A phenylalanine on a beta strand marks this site on a RelE family toxin, from a type II toxin-antitoxin system of Roseobacteraceae. Around it lie the rest of the strand and neighbouring helices. The binder is a nanobody, numbered sequentially along its chain. Every structure and binding outcome here comes from computation, not measurement.

Target: MKFEILFRSAAMKQFQALSKTDQRLVAAKIDKLGEDASPAGSKKLKGHDSLWRIRSGSLRVVYLQPDSEGRIFILKIGNRGRIYRNL

Starting nanobody: QVQLVESGGGLVQAGGSLRLSCAASGYTDNILRAGWFRQAPGKEREGVAAMNFLSDKTLYADSVKGRFTISRDKGKNTVYLQMDSLKPEDTATYYCAASNSLRRGGRYDHWGQGTQVTVSS

This is the structural model for those sequences.
């Protein structure tokens, strides 16, 4: 595994609030970031250095590209319309 | 900080069972994995069981597969190791460990003090 994955507290709370089905699907997508920080279907967020997102159905996972120590921080998980507020 | 406290160790005859508990306190919200390790006198510490807290997937050492089960209670911040069909070679100090990151074979950031398990013939 290339990268270490960590959660900010807000992202962990958002993950825990998902249905069990969504948790399973989102967890699978996040695990793949450990192998490839820019997987197919990922997108860099304009106006933000190193901020990217991946999708799981209607949900988005906002994360930072790996830092110099190979760590990926998961920042937010939520629906499209809400997740980009307060970035 | 995170503190981990193991309990449930003791003396048991071969073929018996024990259940170990690992209670976590402090800043536990961002723990993403937990595991059990053991160390017998004169031997290196070895991984026994691990759990990914996002997917609930588990991993076991070959020597304990089918006999030991790792589980957790999210509401109590507690991780368990159910140990069935115990053998004398399972005798060791058992430690729980937790990490704030997902990484295969990665370091564990927090360690308990250990609890002794002794399996007699």
């Amino acid at each position: 595994m290339k990268f270490e994955i960590l959660f900010r507290s807000a992202a962990m709370k958002q993950f825990q609030a998902l249905s069990k089905t969504d948790q399973r699907l989102v967890a699978a997508k996040i695990d793949k970031l450990g192998e490839d920080a820019s997987p197919a279907g990922s997108k860099k967020l304009k106006g933000h250095d190193s901020l990217w997102r991946i999708r799981s159905g209607s949900l988005r996972v906002v994360y930072l590209q790996p830092d110099s120590e190979g760590r990926i921080f998961i920042l937010k998980i939520g629906n499209r319309g809400r997740i980009y507020r307060n970035l | 900080q995170v503190q981990l406290v193991e309990s449930g160790g003791g003396l048991v005859q071969a073929g018996g069972s024990l259940r170990l508990s690992c209670a976590a306190s402090g800043y536990t919200d961002n723990i993403l994995r937990a595991g059990w390790f053991r160390q017998a006198p004169g031997k290196e510490r070895e991984g026994v069981a691990a759990m990914n807290f996002l997917s609930d997937k588990t991993l076991y050492a070959d020597s304990v597969k089918g006999r030991f089960t790792i589980s957790r209670d999210k509401g109590k911040n507690t991780v368990y190791l159910q140990m069935d069909s115990l053998k004398p070679e399972d005798t060791a100090t058992y430690y729980c460990a937790a990490s704030n990151s997902l990484r295969r074979g990665g370091r564990y950031d927090h360690w308990g003090q250990g609890t002794q398990v002794t399996v007699s013939s």

Initially, the nanobody's Leu32 and Leu54 both rest on that phenylalanine, Phe7. In CDR3, Ser101 hydrogen-bonds to the toxin's Glu4, and Leu102 pairs backbone to backbone with the toxin's Ile5. Each variant is compared with the baseline, the best design so far. Swaps always refer to the nanobody.

## Positions 30 and 55

N30L+S55T yields a binder predicted to grip far more firmly than the starting design. In CDR1, Asn30's hydrogen bond to the toxin's Ser9 gives way to leucine packing on Met12. In CDR2, Ser55 only grazes the target's Ala27, whereas threonine, with its extra methyl, rests on Ala27 and Asp31. The binder's Leu54 also gains the helical Ala27 and Ile30. Better nonpolar burial is a plausible cause, though neither swap is isolated. This becomes the baseline.

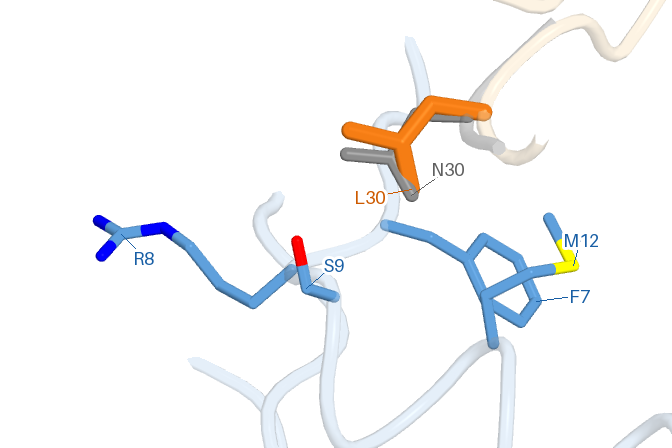
N30L near the target's Phe7, Ser9 and Met12, with the old side chain gray, the new one orange and target residues blue. Dashes in these pictures mark polar contacts in a single prediction; the description keeps to bonds found in a majority of the models.

## Position 104

With R104W, predicted affinity is lower. This CDR3 arginine only brushes the toxin's Met1 and Lys2, and tryptophan finds no steady partner, although the binder's Leu102 gains packing on Ile5. The contacts do not explain the decline.

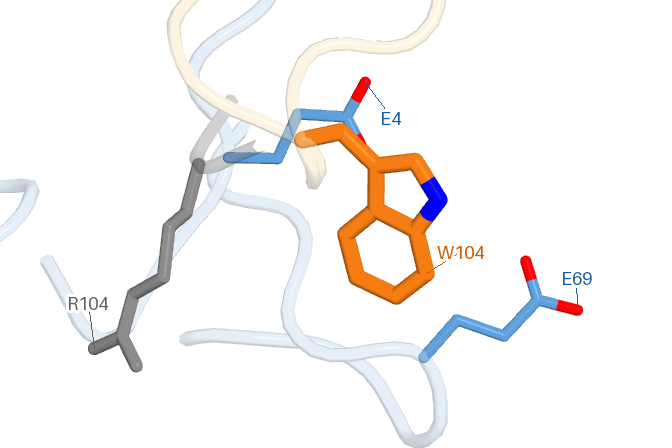
R104W with the target's Glu4 and Glu69, the old binder laid onto the new pose.

## Position 100

Once N100F is introduced, binding is expected to decrease. Both asparagine and phenylalanine merely skim the toxin's Ile5 and Leu6, so the ring adds hydrophobic bulk to CDR3 without apparent return.

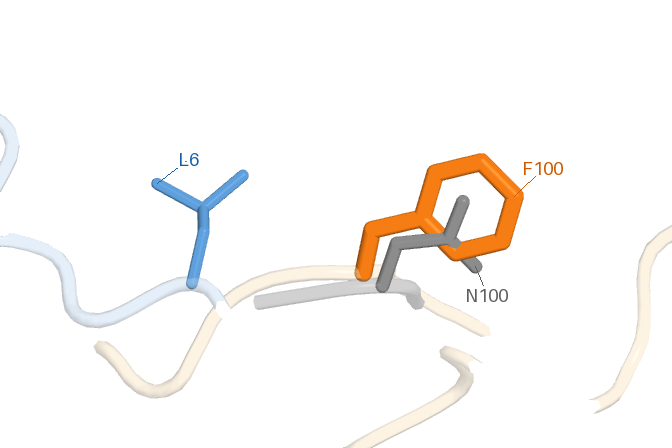
N100F beside the target's Leu6.

## Positions 100 and 101

Carrying N100D+S101M, the binder is predicted to attach far less firmly. The variant has no reliable pose. Methionine lacks the hydroxyl that Ser101 offers the toxin's Glu4, and aspartate brings negative charge near the same strand. Either could be responsible.

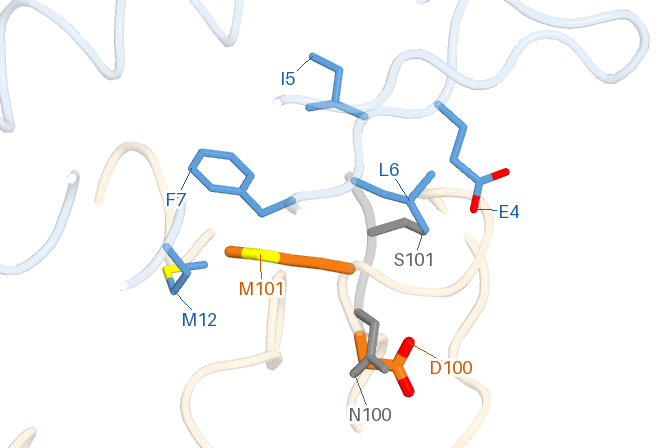
N100D+S101M laid onto the earlier pose, with the target's Glu4, Ile5 and Leu6.

## Positions 100 and 103

N100F+R103Y is computed to lower affinity. Phe100 again skims the target's strand, while position 103 in CDR3 trades arginine's packing on the toxin's Glu4 for tyrosine's on Met1. Since N100F is unfavorable alone, the tyrosine cannot be judged from this pair.

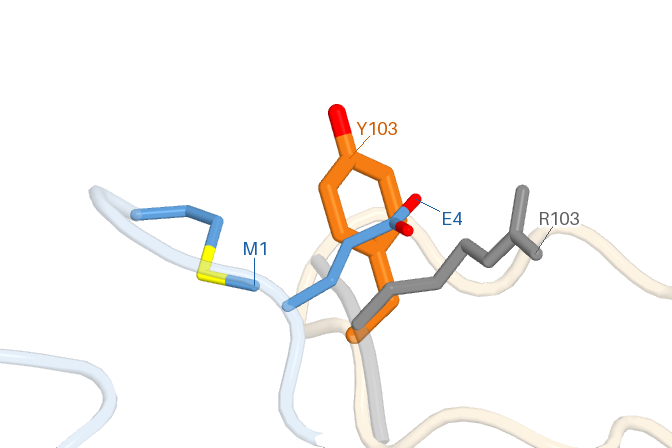
R103Y in the double variant, with the target's Met1 and Glu4.

## Positions 55 and 100

The toxin is expected to associate far less readily with T55S+N100Y, and the complex cannot be modelled with confidence. Serine lacks the methyl of Thr55, which lies against the target's Ala27 and Asp31, and position 100 receives another ring. Their effects cannot be separated.

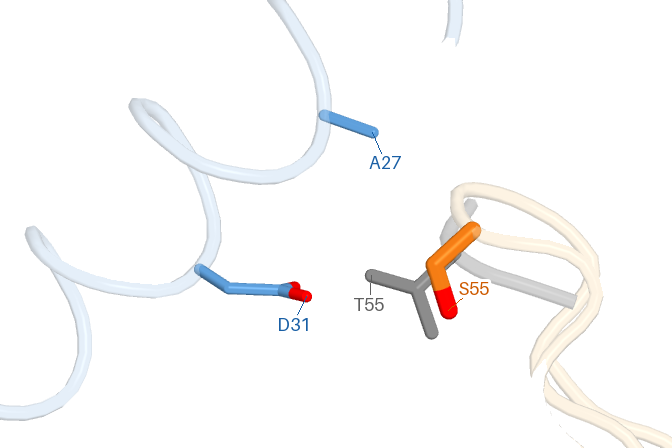
T55S beside the target's Ala27 and Asp31.

## Phenylalanine at 54

L54F yields a far weaker predicted grip. Leu54 nestles among the toxin's Phe7, Phe15, Ala27 and Ile30, and with phenylalanine no dependable pose emerges. The pocket seems to require leucine's shape as well as its hydrophobicity.

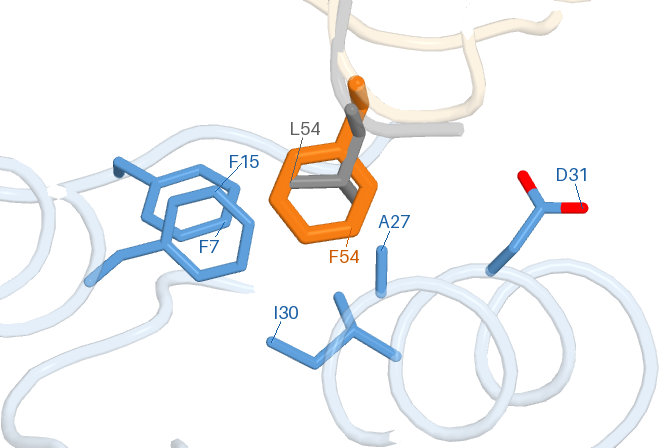
L54F among the target's Phe7, Phe15, Ala27 and Ile30.

## Tyrosine at 54

For L54Y, predicted affinity is far lower. The placement is again uncertain. Tyrosine probably fits no better than phenylalanine, and it brings a hydroxyl to nonpolar surroundings.

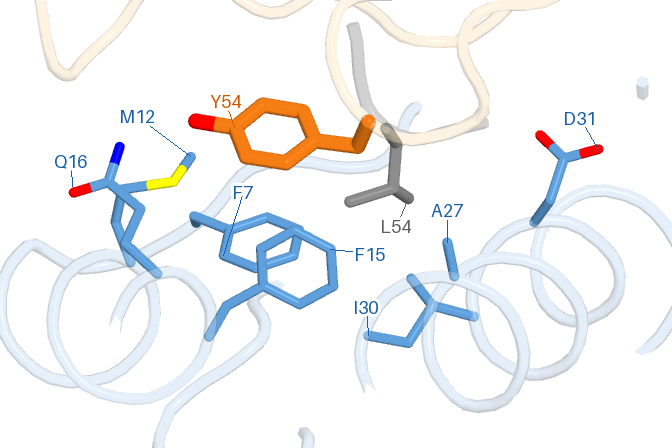
L54Y laid onto the earlier pose, among the target's Phe7, Phe15, Ala27 and Ile30.

## Position 103

With R103Y alone, binding is expected to increase. Where arginine leans on the toxin's Glu4, tyrosine packs on Met1, Ile5 and Asp31 and hydrogen-bonds to Asp31, bridging strand and helix. The variant containing Phe100 lacks this bridge, suggesting that a nearby swap can alter how the ring settles. Tyr103 joins the baseline.

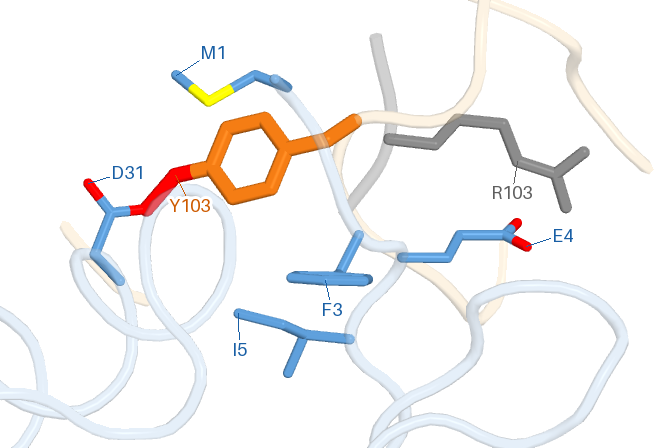
R103Y with the target's Met1, Glu4, Ile5 and Asp31.

## Positions 32 and 103

Carrying L32F+Y103R, the binder is predicted to hold far less firmly. No trustworthy pose remains. Restoring arginine gives up tyrosine's bridge to the toxin's Asp31, while a ring replaces the CDR1 leucine resting on Phe7. The reversion is expected to cost something, leaving the ring's share unclear.

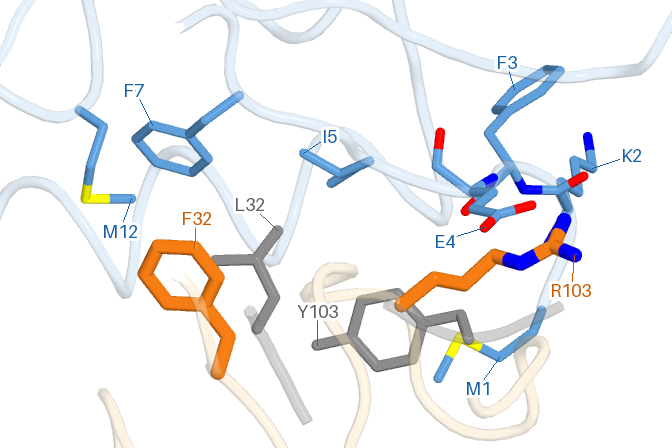
L32F+Y103R with the target's Met1, Glu4, Ile5 and Phe7.

## Positions 101 and 102

S101M+L102V is computed to reduce affinity sharply. The binding geometry becomes uncertain. Ser101's hydrogen bond to the target's Glu4 is again forfeited, and beta-branched valine may disturb position 102's backbone pairing with Ile5. Neither swap is tested alone.

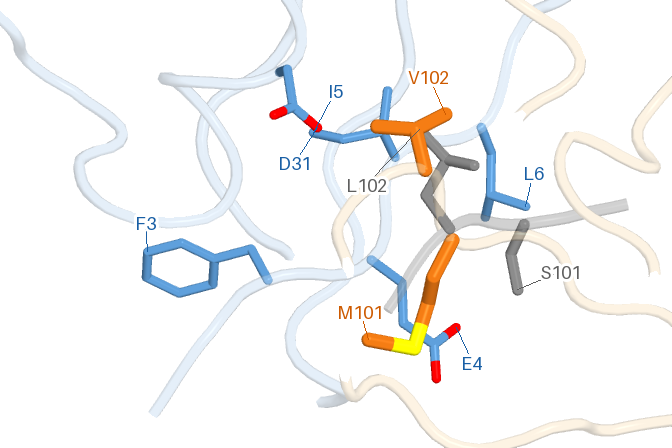
S101M+L102V along the target's Glu4, Ile5 and Leu6.

## Position 32

The target is expected to associate far less readily with L32F. Even with Tyr103 retained, no convincing pose appears, so this swap is damaging by itself. The space against the toxin's Phe7 presumably suits leucine better than a broad, rigid ring.

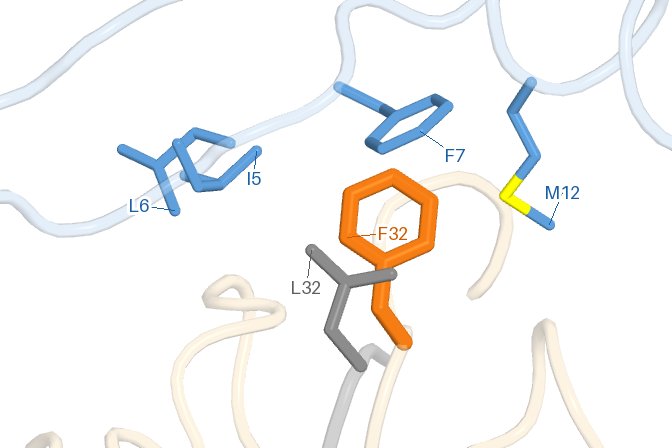
L32F near the target's Leu6, Phe7 and Met12.

## Positions 33 and 103

R33A+Y103N yields a binder predicted to grip far more firmly. Position 33 in CDR1 has no steady target contact before or after. Asn103 abandons tyrosine's contacts, instead packing on the toxin's Lys2 and hydrogen-bonding to the backbone of Phe3, while the binder's Asn52 gains a hydrogen bond to Asp31. A short amide suits exposed backbone, and removing Arg33 might let the loops settle differently, but the credit cannot be divided. Both swaps enter the baseline.

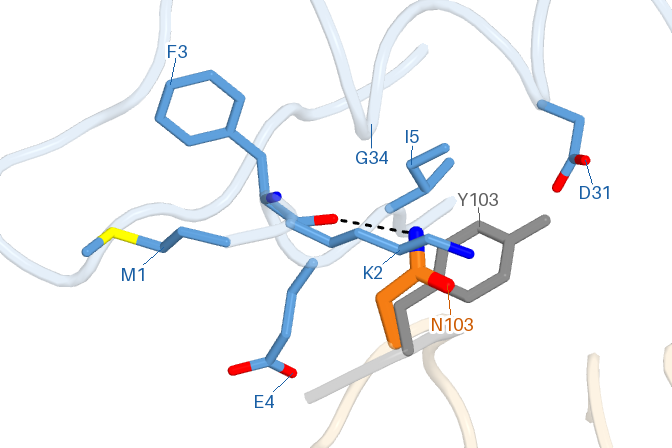
Y103N with the target's Lys2, Phe3 and Asp31.

## Positions 29 and 30

For D29Q+L30W, predicted affinity is far lower. Position 29 stays marginal, brushing the toxin's Met12 and now Gln16. Leu30 packs on Phe7 and Met12, but tryptophan lies on Arg8 and Ser9, and the binder's Leu32 loses the target's Leu6. CDR1's hydrophobic packing appears to loosen, though either swap may contribute.

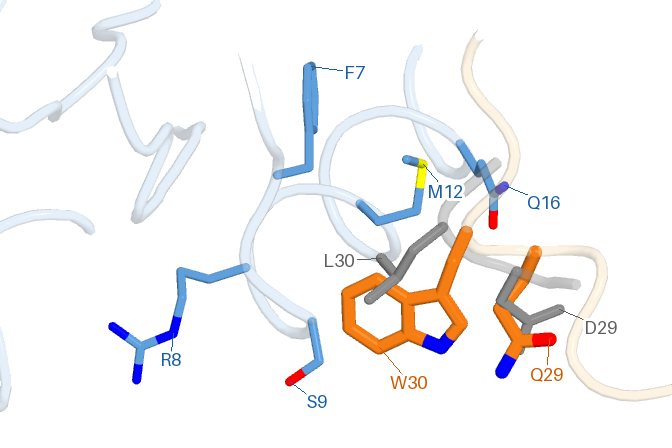
D29Q+L30W with the target's Phe7, Arg8, Ser9, Met12 and Gln16.

## Proline at 101, tryptophan at 102

Once S101P+L102W is introduced, binding is expected to fall steeply. The pose is unresolved. Proline removes the hydroxyl serving the toxin's Glu4 and constrains the backbone, while tryptophan replaces the leucine lying on Ile5. Either might disrupt pairing with the strand.

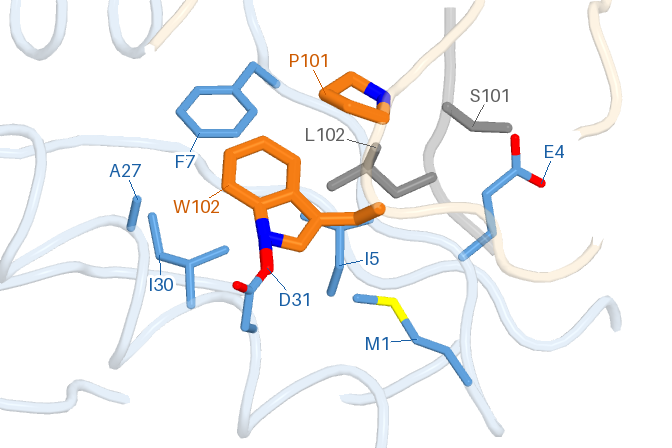
S101P+L102W with the target's Glu4, Ile5 and Phe7.

## Proline at 54

Carrying L54P, the binder is predicted to attach far less firmly. No secure placement is found. Proline probably cannot fill the pocket between the toxin's Phe7, Phe15, Ala27 and Ile30, and may bend CDR2. Like the aromatic swaps, it points to a need for leucine's shape.

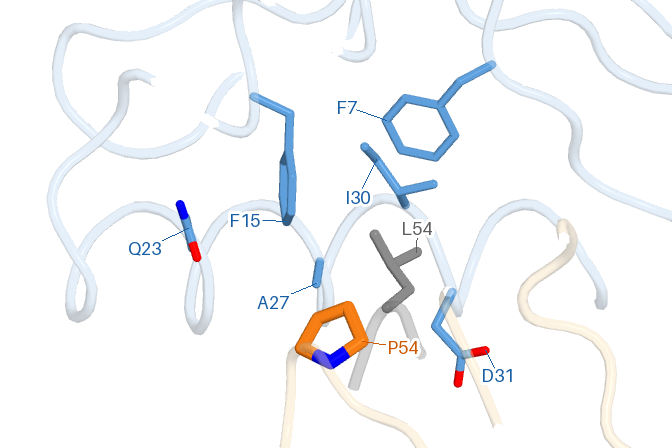
L54P among the target's Phe7, Phe15, Ala27 and Ile30.

## What the target asks for

The best design overall carries N30L+R33A+S55T+R103N. Its interface is modelled confidently, and it is predicted to bind far better than the start.

Final nanobody: QVQLVESGGGLVQAGGSLRLSCAASGYTDLILAAGWFRQAPGKEREGVAAMNFLTDKTLYADSVKGRFTISRDKGKNTVYLQMDSLKPEDTATYYCAASNSLNRGGRYDHWGQGTQVTVSS

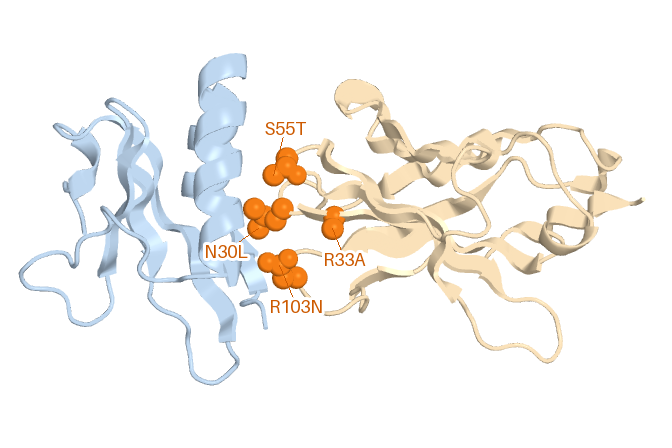
The final complex, with the target pale blue, the binder pale orange and side chains that differ from the start as orange spheres.

The predictions favor leucines at binder positions 30, 32 and 54, surrounding the toxin's Phe7. The first two also cover Met12, while Leu54 reaches Phe15, Ala27 and Ile30. Alongside, the binder's Thr55 packs on the helix and Asn52 hydrogen-bonds to the target's Asp31.

Along the toxin's strand, they favor precise polar pairing: Ser101 with Glu4, Leu102's backbone with Ile5, and Asn103, introduced together with Ala33, with the backbone of Phe3. The binder's Arg104 forms a salt bridge to Glu4 in this design.

They disfavor aromatic rings at 32, 54, 100 and 104, and proline at 54. Tryptophan at 30 and replacements at 101 and 102 also fare poorly, though only in paired swaps. A ring helps only at 103, and a variant with a small amide there surpasses it. This target appears to reward close fit over added bulk.